Designing a minibinder against a Leuconostoc SAP domain-containing protein

A surface rich in lysine and arginine, interspersed with aromatic and aliphatic side chains, poses a problem of balance. A binder that covers it displaces water from charged and nonpolar groups alike, and must offer enough in return. The site considered here, on a SAP domain-containing protein from Leuconostoc, is such a surface.

Target sequence: MVRPEFNKSMRIKDFQSYYWYKTELQQICKKHSLPTTGTKAELTAYIVKLLAGVPVSKIEATRKIRRKGTLKAGSITPNTNILASGFSLNNEARAFFKAYYGLSQFSFKKSMAIKMRAIETTQDKKATVQDLIDLYDHPYENLVTNAEEQTYQ

Starting binder, a helical protein of 91 residues: MTIVEFLEILLELEGDEEAQLEAYMKYQDEFGEEFDEFFDFIDEYDFTEEELLEIFLEFKEEEAFKDLSEEQLKALFKAVMDIYKAMQKMQ

Structure prediction before any mutation:
């Protein structure tokens, strides 16, 4: 069955049954005065709220609702809980890993990004910075993970 | 269409990021899922351009990009970043 054009009368179930490319989600958001920046998951959530009848004026960008983390490198430890702390792959995390490994430069790897995405999408509330350290210390041992299978979602 | 042929189209459009975006949207059902993943890494995290390039080069291990040389993948990365910039201007 050919995917129908998006319209505000679509049932949420029907909207969710199709694959939408990020450009298409952005276009839907723009046409309906929804926030147009953010991940596919964020854009999809705005559209689902619209379809659920939430007034557009009450659909705010996740970035503006979500306070930017102020987690400093000095407060990061291997036991830091990723979801609860607001840990992210940013300059403070780079500074932590530089200090942790005694490196003059530290660059995040794809496997770390994939792991972060997997933690967030599955809402793995047990994940800590140690899980990223383990990936970095044992890159070949950890390459066969759910992260690779989730890359194509 | 092959990823090499797509890269050739993007290279002919170098400097015209809106045209590159238009070409990308025309061929999204060929490559769009992998690019969606990459675009979301840009949106989710504060990677440097160097880190983004390193991440993008690892896509060479993906079936969709296996026919590209490293030099071709770097050229594709540049075009994809321009497409992302054009996507931000759609707002």
């Amino acid at each position: 069955m050919v995917r129908p054009e998006f319209n505000k009368s679509m049932r949420i179930k029907d909207f969710q049954s199709y694959y939408w490319y990020k450009t298409e989600l952005q276009q839907i958001c723009k046409k309906h005065s929804l926030p147009t920046t953010g991940t596919k998951a964020e854009l999809t959530a705005y559209i689902v709220k619209l379809l659920a009848g939430v007034p557009v004026s009450k659909i705010e960008a996740t970035r503006k609702i979500r306070r930017k983390g102020t987690l400093k490198a000095g407060s990061i430890t291997p036991n830091t809980n990723i979801l609860a702390s607001g840990f992210s792959l940013n300059n403070e995390a780079r500074a932590f890993f530089k200090a942790y490994y005694g490196l003059s430069q530290f660059s995040f790897k794809k496997s770390m990004a994939i792991k972060m995405r997997a933690i967030e999408t599955t809402q793995d509330k047990k994940a800590t910075v140690q899980d990223l350290i383990d990936l970095y210390d044992h890159p070949y041992e950890n390459l066969v993970t759910n992260a690779e299978e989730q890359t194509y979602q | 269409m092959t990823i090499v042929e797509f890269l050739e189209i993007l290279l002919e459009l170098e400097g015209d990021e809106e045209a590159q975006l238009e070409a990308y949207m025309k061929y999204q059902d060929e490559f769009g899922e992998e690019f969606d993943e990459f675009f979301d890494f840009i949106d989710e995290y504060d990677f440097t351009e160097e880190e983004l390039l390193e991440i993008f080069l690892e896509f060479k291990e993906e079936e969709a990009f296996k026919d590209l040389s490293e030099e071709q993948l770097k050229a594709l990365f540049k075009a994809v970043m321009d497409i992302y910039k054009a996507m931000q201007k759609m707002q």

All structures and outcomes described here come from calculation; none is measured.

At the outset, binder helix 2 runs past target Tyr21, Lys22 and Lys40 toward target Arg117. The following loop lies against target Leu89, and binder helix 3 meets target Phe108 and Lys110. Each variant is made from, and compared with, the working design, meaning the best binder so far. Mutations always refer to the binder.

1. The mutation p.Asp46Tyr leaves predicted binding about the same. This loop residue hydrogen-bonds to target Leu89 and Arg94 through its backbone, and tyrosine preserves both bonds, which probably explains the tolerance. An added contact with target Arg66 brings no evident advantage, and the starting design is retained.

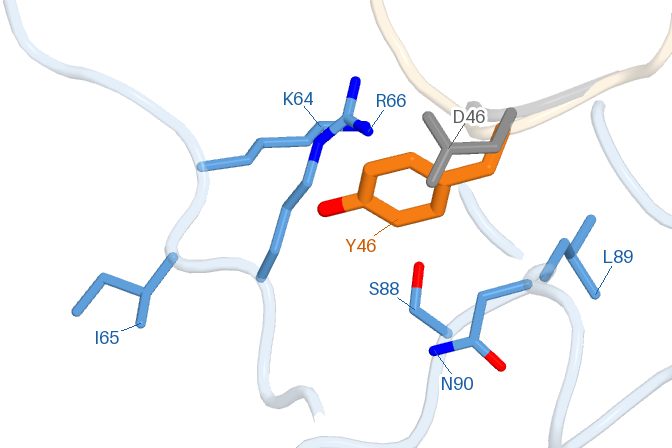
The p.Asp46Tyr site, with the old side chain in gray, the new one in orange, and target residues including Arg66, Leu89 and Asn90 in blue. Dashes in these pictures mark polar contacts in a single prediction; the text follows the consensus of the predictions, so the two can differ.

2. The variant p.Asp36Tyr + p.Asp43Ser is predicted to bind far more weakly. In helix 2, binder Asp36 forms a salt bridge with target Lys40 and hydrogen bonds with target Tyr19 and the Lys22 backbone, while binder Asp43 pairs with target Lys22 and Arg63. Neither replacement holds a lasting contact, and the binder moves. Removing two carboxylates from a basic patch is the likely cause, although their shares cannot be separated.

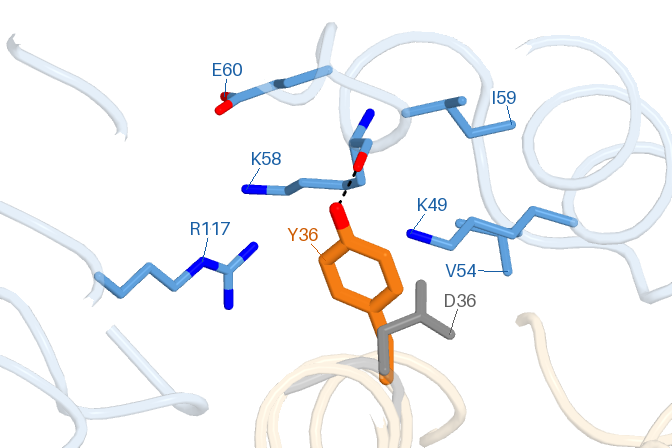
The p.Asp36Tyr site, with the old binder overlaid on the new pose and target Lys49, Lys58, Glu60 and Arg117 drawn.

3. The calculation strongly disfavors p.Gln28Trp + p.Glu58Tyr. Tryptophan in helix 2 still touches target Tyr21 and reaches Glu24, but lacks glutamine's hydrogen bond to target Thr23. Tyrosine in helix 3 rests against target Lys110, as glutamate does. Binder Glu44 also loses its salt bridge to target Arg117. Lost polar interactions may contribute, but neither mutation can be singled out.

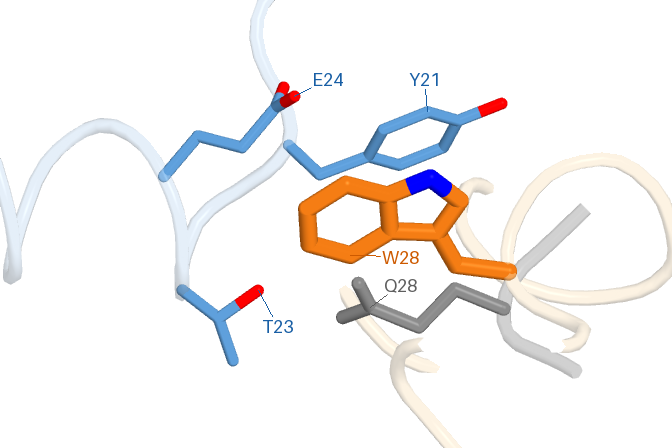
The p.Gln28Trp site beside target Tyr21, Thr23 and Glu24.

4. With p.Tyr45Phe, the binder is predicted to bind more tightly. Removing the hydroxyl from this loop residue gives up hydrogen bonds to target Glu120 and the Arg117 backbone, but the ring stays against target Leu89 and Met116 and now meets Ala113. In these largely nonpolar surroundings, the hydroxyl's bonds may not repay the cost of taking it out of water. This variant becomes the working design.

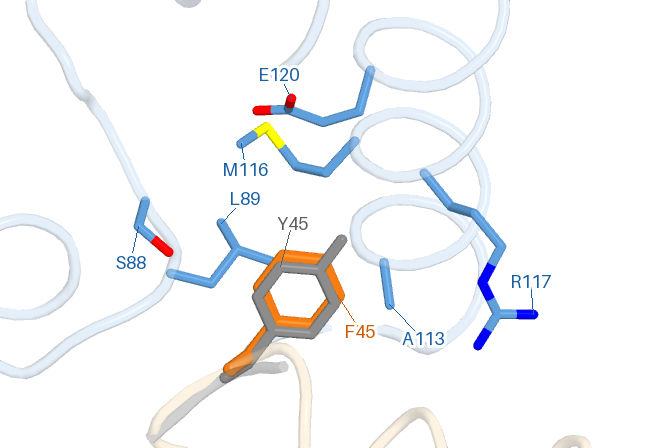
The p.Tyr45Phe site among target Leu89, Ala113, Met116, Arg117 and Glu120.

5. The calculation is essentially indifferent to p.Glu51Asp. The shorter acid in helix 3 keeps the salt bridge to target Arg94 and the hydrogen bond to the target Phe108 backbone, while losing contact with Ser107. Either length apparently serves these polar partners. The working design keeps glutamate.

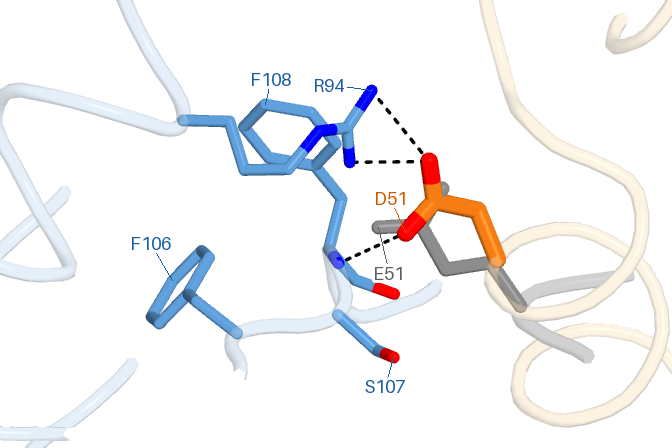
The p.Glu51Asp site with target Arg94, Ser107 and Phe108.

6. The pair p.Glu51Asn + p.Phe59Tyr is favored by the calculation. Asparagine gives up the salt bridge to target Arg94 but preserves the hydrogen bond to the target Phe108 backbone. Farther along helix 3, tyrosine settles against target Lys110, which phenylalanine only grazes. Binder Asp40 also gains a salt bridge to target Arg117, and binder Glu54 a hydrogen bond to target Ser107. Either mutation or both could be responsible, and both join Phe45 in the working design.

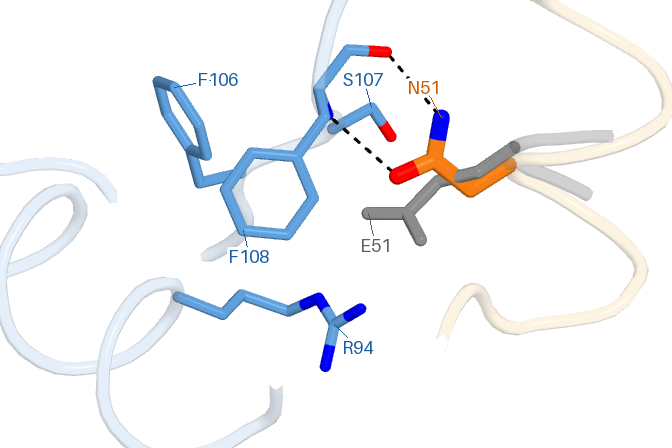
The p.Glu51Asn site with target Arg94, Phe106, Ser107 and Phe108.

7. Much weaker binding is predicted for p.Gln28Val + p.Glu58Arg. Valine stays beside target Tyr21, but its side chain cannot hydrogen-bond to target Thr23. Arginine loses glutamate's packing and hydrogen bond with target Lys110, plausibly through repulsion between positive charges. The binder shifts, and its Tyr24 and Met25 also leave target Thr23, so two separate parts of the interface are disturbed.

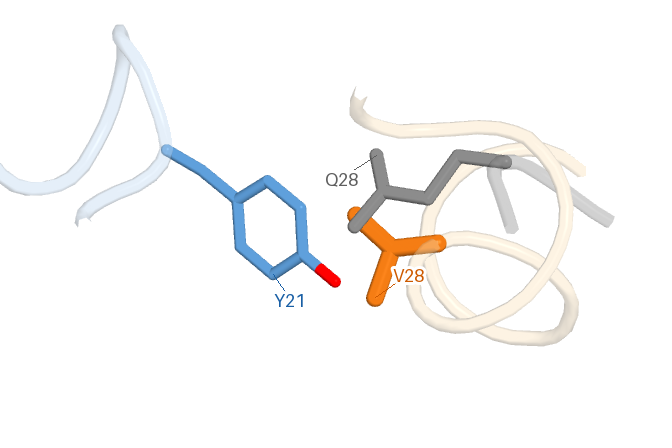
The p.Gln28Val site near target Tyr21, with the old binder overlaid on the new pose.

8. The variant p.Phe41Ile + p.Met87Ser is disfavored by the calculation. Isoleucine in helix 2 touches target Ala113 but, unlike the ring, misses Arg117. In helix 4, methionine lies across target Lys22, Thr23 and Gln26, whereas serine merely brushes Gln26. Both replacements cover less of the target, and either could account for the decline.

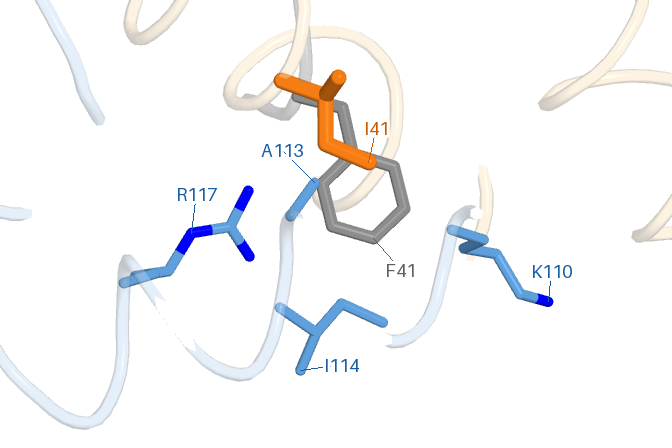
The p.Phe41Ile site facing target Lys110, Ala113, Ile114 and Arg117.

9. Combining p.Asn51Ile + p.Met87Thr gives a design predicted to bind far more weakly. Isoleucine touches target Asn90 and Phe108 but has no polar side-chain group to bond with the latter's backbone. Threonine keeps only target Thr23 among methionine's partners. The lost hydrogen bond and reduced packing may compound one another.

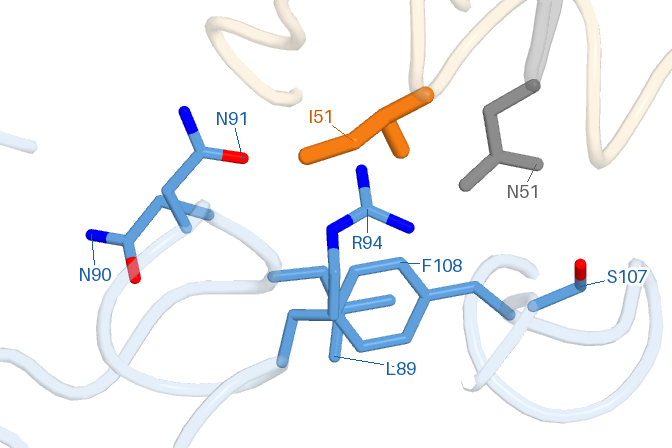
The p.Asn51Ile site near target Asn90, Arg94, Ser107 and Phe108.

10. The calculation disfavors p.Gln28Gly + p.Gln91Val. Glycine loses the hydrogen bond to target Thr23 and most contact with Tyr21, and its flexibility may also destabilize helix 2. At the binder's C terminus, valine exchanges a hydrogen bond to target Thr36 for packing against target Gln26 and Thr36. These replacements of binder Gln28 by tryptophan, valine and glycine all lose the same bond, but each comes with a second mutation, so its importance remains an inference.

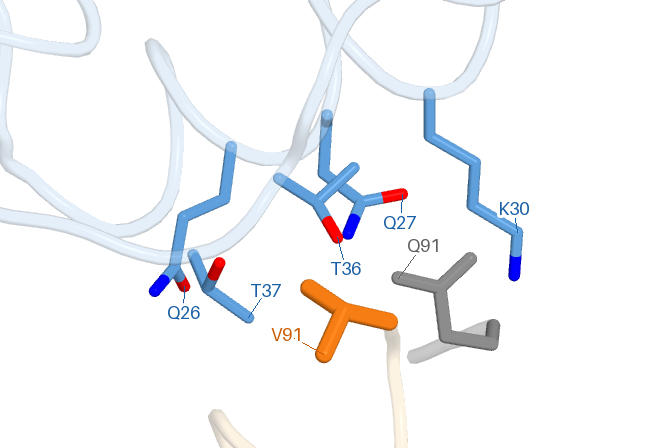
The p.Gln91Val site beside target Gln26, Lys30 and Thr36.

11. On its own, p.Phe39Arg weakens predicted binding. Both side chains extend from helix 2 to lie against target Lys22, and arginine adds a hydrogen bond to target Gln26. However, binder Met87 loses contact with target Lys22, and binder Met90 with target Gln26. A positive charge beside a lysine, together with the disturbed packing, may outweigh the new bond.

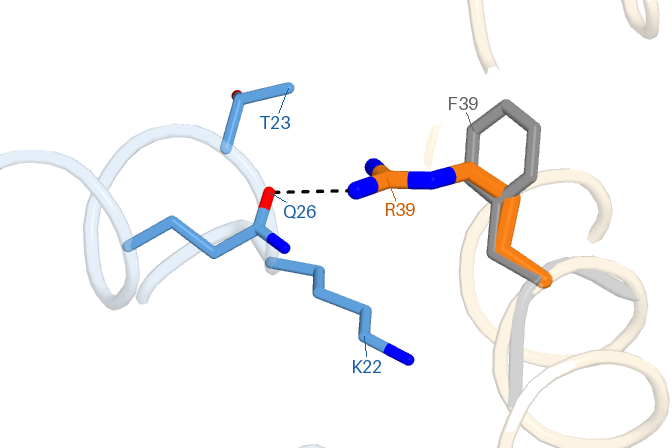
The p.Phe39Arg site with target Lys22, Thr23 and Gln26.

12. The variant p.Phe45Ile is predicted to bind more weakly. Phenylalanine spans target Leu89, Ala113, Met116 and Arg117, but isoleucine reaches only Leu89 and Ala113. Nearby, binder Phe47 loses its own contacts with that pair. A short, branched side chain seems to fit this hydrophobic surface less well than a ring.

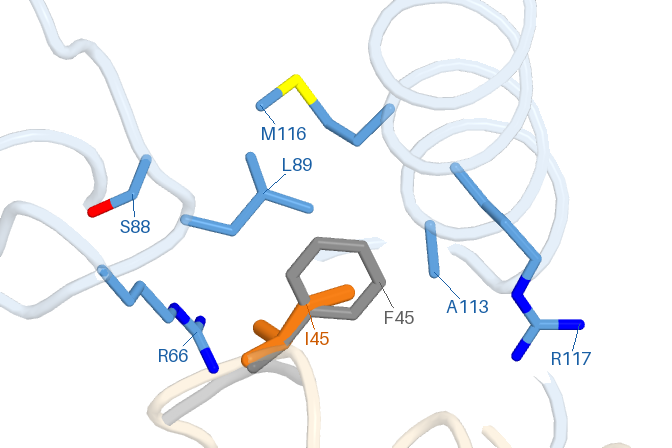
The p.Phe45Ile site among target Leu89, Ala113, Met116 and Arg117.

13. The mutation p.Asn51Tyr is disfavored by the calculation. Tyrosine trades the hydrogen bond to the target Phe108 backbone for bonds to the backbones of target Lys109 and Ala113. It also touches target Leu89, while binder Phe45 loses contact with target Leu89 and Ala113. The larger residue appears to gain its contacts at the expense of the loop.

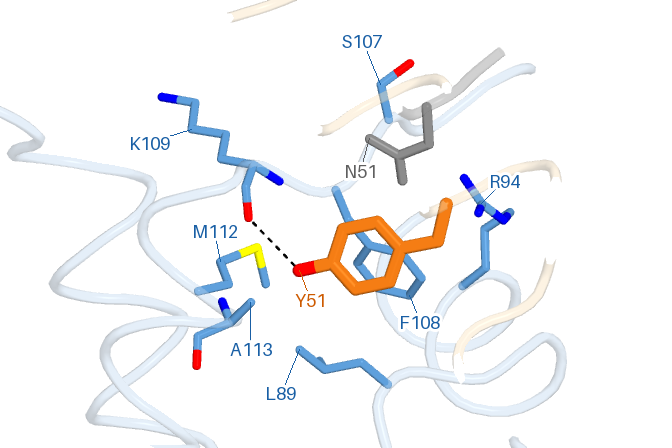
The p.Asn51Tyr site with target Leu89, Phe108, Lys109 and Ala113.

14. For p.Glu37Gln + p.Asp40Tyr, the prediction is weaker binding. In helix 2, glutamine firms up a marginal contact with target Ile114. Binder Asp40 has more to lose: salt bridges to target Lys22 and Arg117 and a hydrogen bond to the target Lys40 backbone. Tyrosine instead leans on target Arg117 and bonds to Glu120, and the binder changes position. The contacts point to the lost aspartate, although this pair cannot establish that.

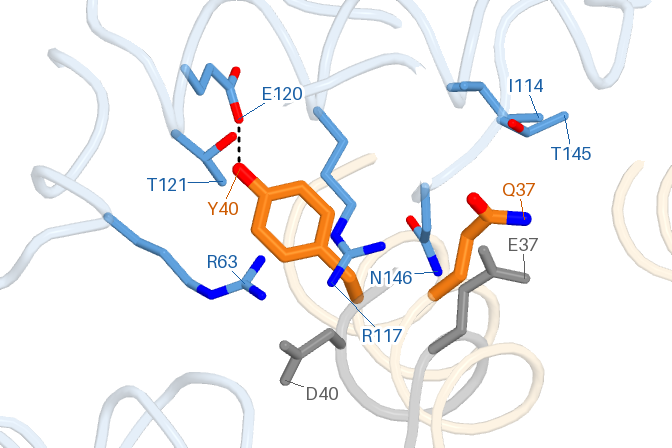
The p.Glu37Gln + p.Asp40Tyr sites with target Arg63, Ile114, Arg117 and Glu120.

15. The calculation disfavors p.Phe45Leu. Like isoleucine, leucine keeps contact with target Leu89 and Ala113 but falls short of Met116 and Arg117. Because the two isomers branch differently yet lose the same partners, the ring's reach and flat face probably matter more than the position of the branch.

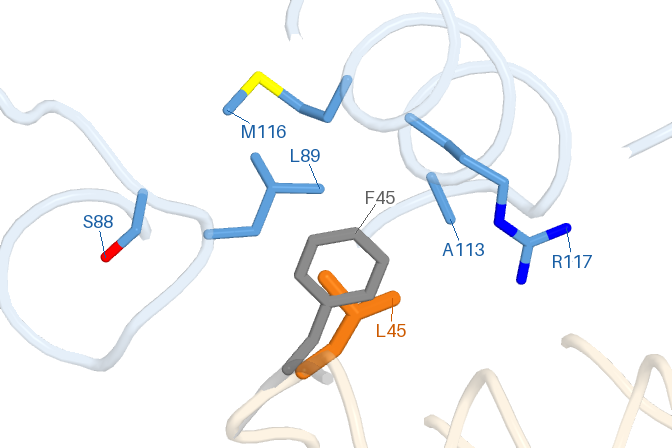
The p.Phe45Leu site beside target Leu89, Ala113, Met116 and Arg117.

16. With p.Phe45Ala, the binder is predicted to bind much more weakly. Of the ring's partners, the methyl group retains only target Leu89. The progression from phenylalanine through leucine and isoleucine to alanine suggests that the penalty grows as more of this patch is left uncovered.

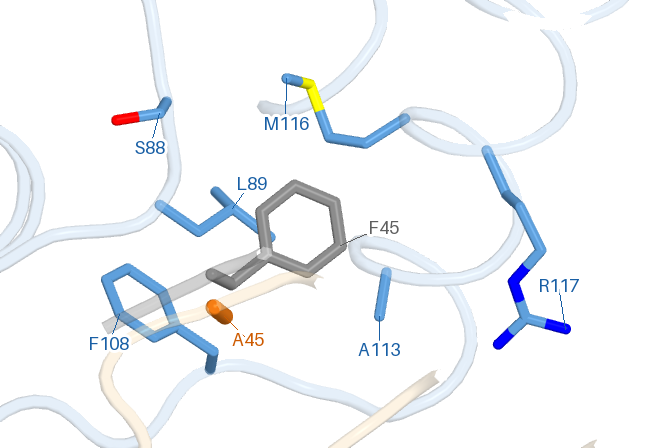
The p.Phe45Ala site with target Leu89, Phe108, Ala113 and Met116.

17. Alone, p.Asp40Tyr is disfavored by the calculation. Tyrosine contacts target Arg63 and Arg117 and hydrogen-bonds to Glu120, but aspartate's salt bridges and its bond to the target Lys40 backbone disappear. Binder Asp36 also loses its bond to the target Lys22 backbone. The mutation is thus costly even without p.Glu37Gln, probably because a compact carboxylate suits the space between these basic residues.

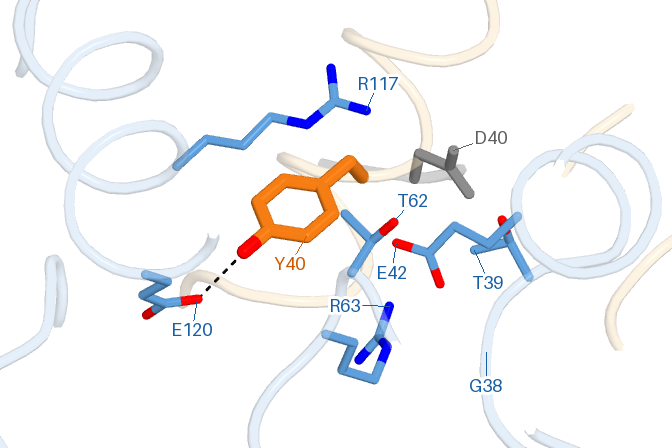
The p.Asp40Tyr site near target Thr39, Arg63, Arg117 and Glu120.

18. The variant p.Asn51Met is predicted to bind more weakly. Methionine spreads across target Asn90, Asn91, Arg94 and Phe108 without making asparagine's hydrogen bond. Target Leu89 meanwhile loses its contact with binder Phe45 and its backbone bond to binder Asp46. As with tyrosine here, extra bulk seems to unsettle the neighboring loop.

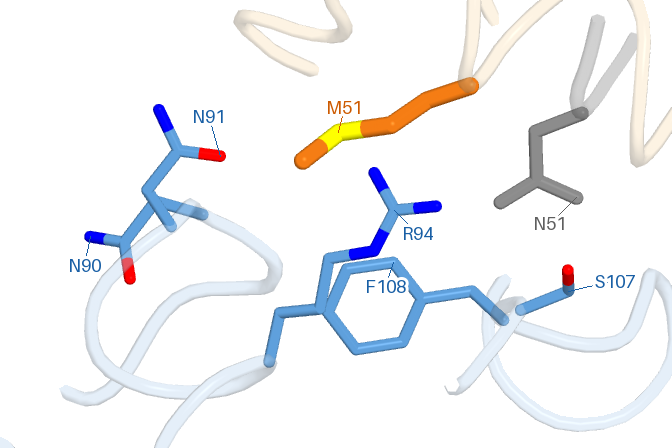
The p.Asn51Met site with target Asn90, Asn91, Arg94 and Phe108.

The best design overall is variant 6, which carries p.Tyr45Phe + p.Glu51Asn + p.Phe59Tyr. It is predicted to bind far more tightly than the starting binder, and its interface is modelled with confidence.

Final sequence: MTIVEFLEILLELEGDEEAQLEAYMKYQDEFGEEFDEFFDFIDEFDFTEENLLEIFLEYKEEEAFKDLSEEQLKALFKAVMDIYKAMQKMQ

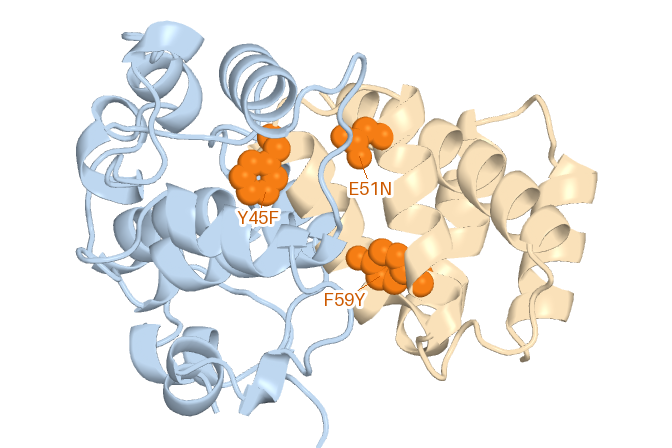
The whole final complex, with the target in pale blue, the binder in pale orange, and side chains that differ from the start as orange spheres.

Against this target, the predictions favor an acidic face on binder helix 2, where Asp36, Asp40 and Asp43 meet target Lys22, Lys40 and Arg117. Of these aspartates, only Asp40 is tested alone. In the binder loop they favor phenylalanine at position 45, covering target Leu89, Ala113 and Met116, over tyrosine or smaller aliphatic residues. Binder position 46 bonds through its backbone and tolerates tyrosine. At binder position 51, they favor a modestly sized polar side chain that bonds to the target Phe108 backbone; a negative charge appears dispensable.

With less certainty, because the evidence comes from paired mutations, the predictions support binder Gln28 beside target Thr23, binder Glu58 and Tyr59 around target Lys110, and large nonpolar residues at binder positions 41 and 87. They disfavor arginine placed beside the target's lysines, removal of the interfacial aspartates of helix 2, and bulky or nonpolar residues at binder position 51, even when these make new contacts.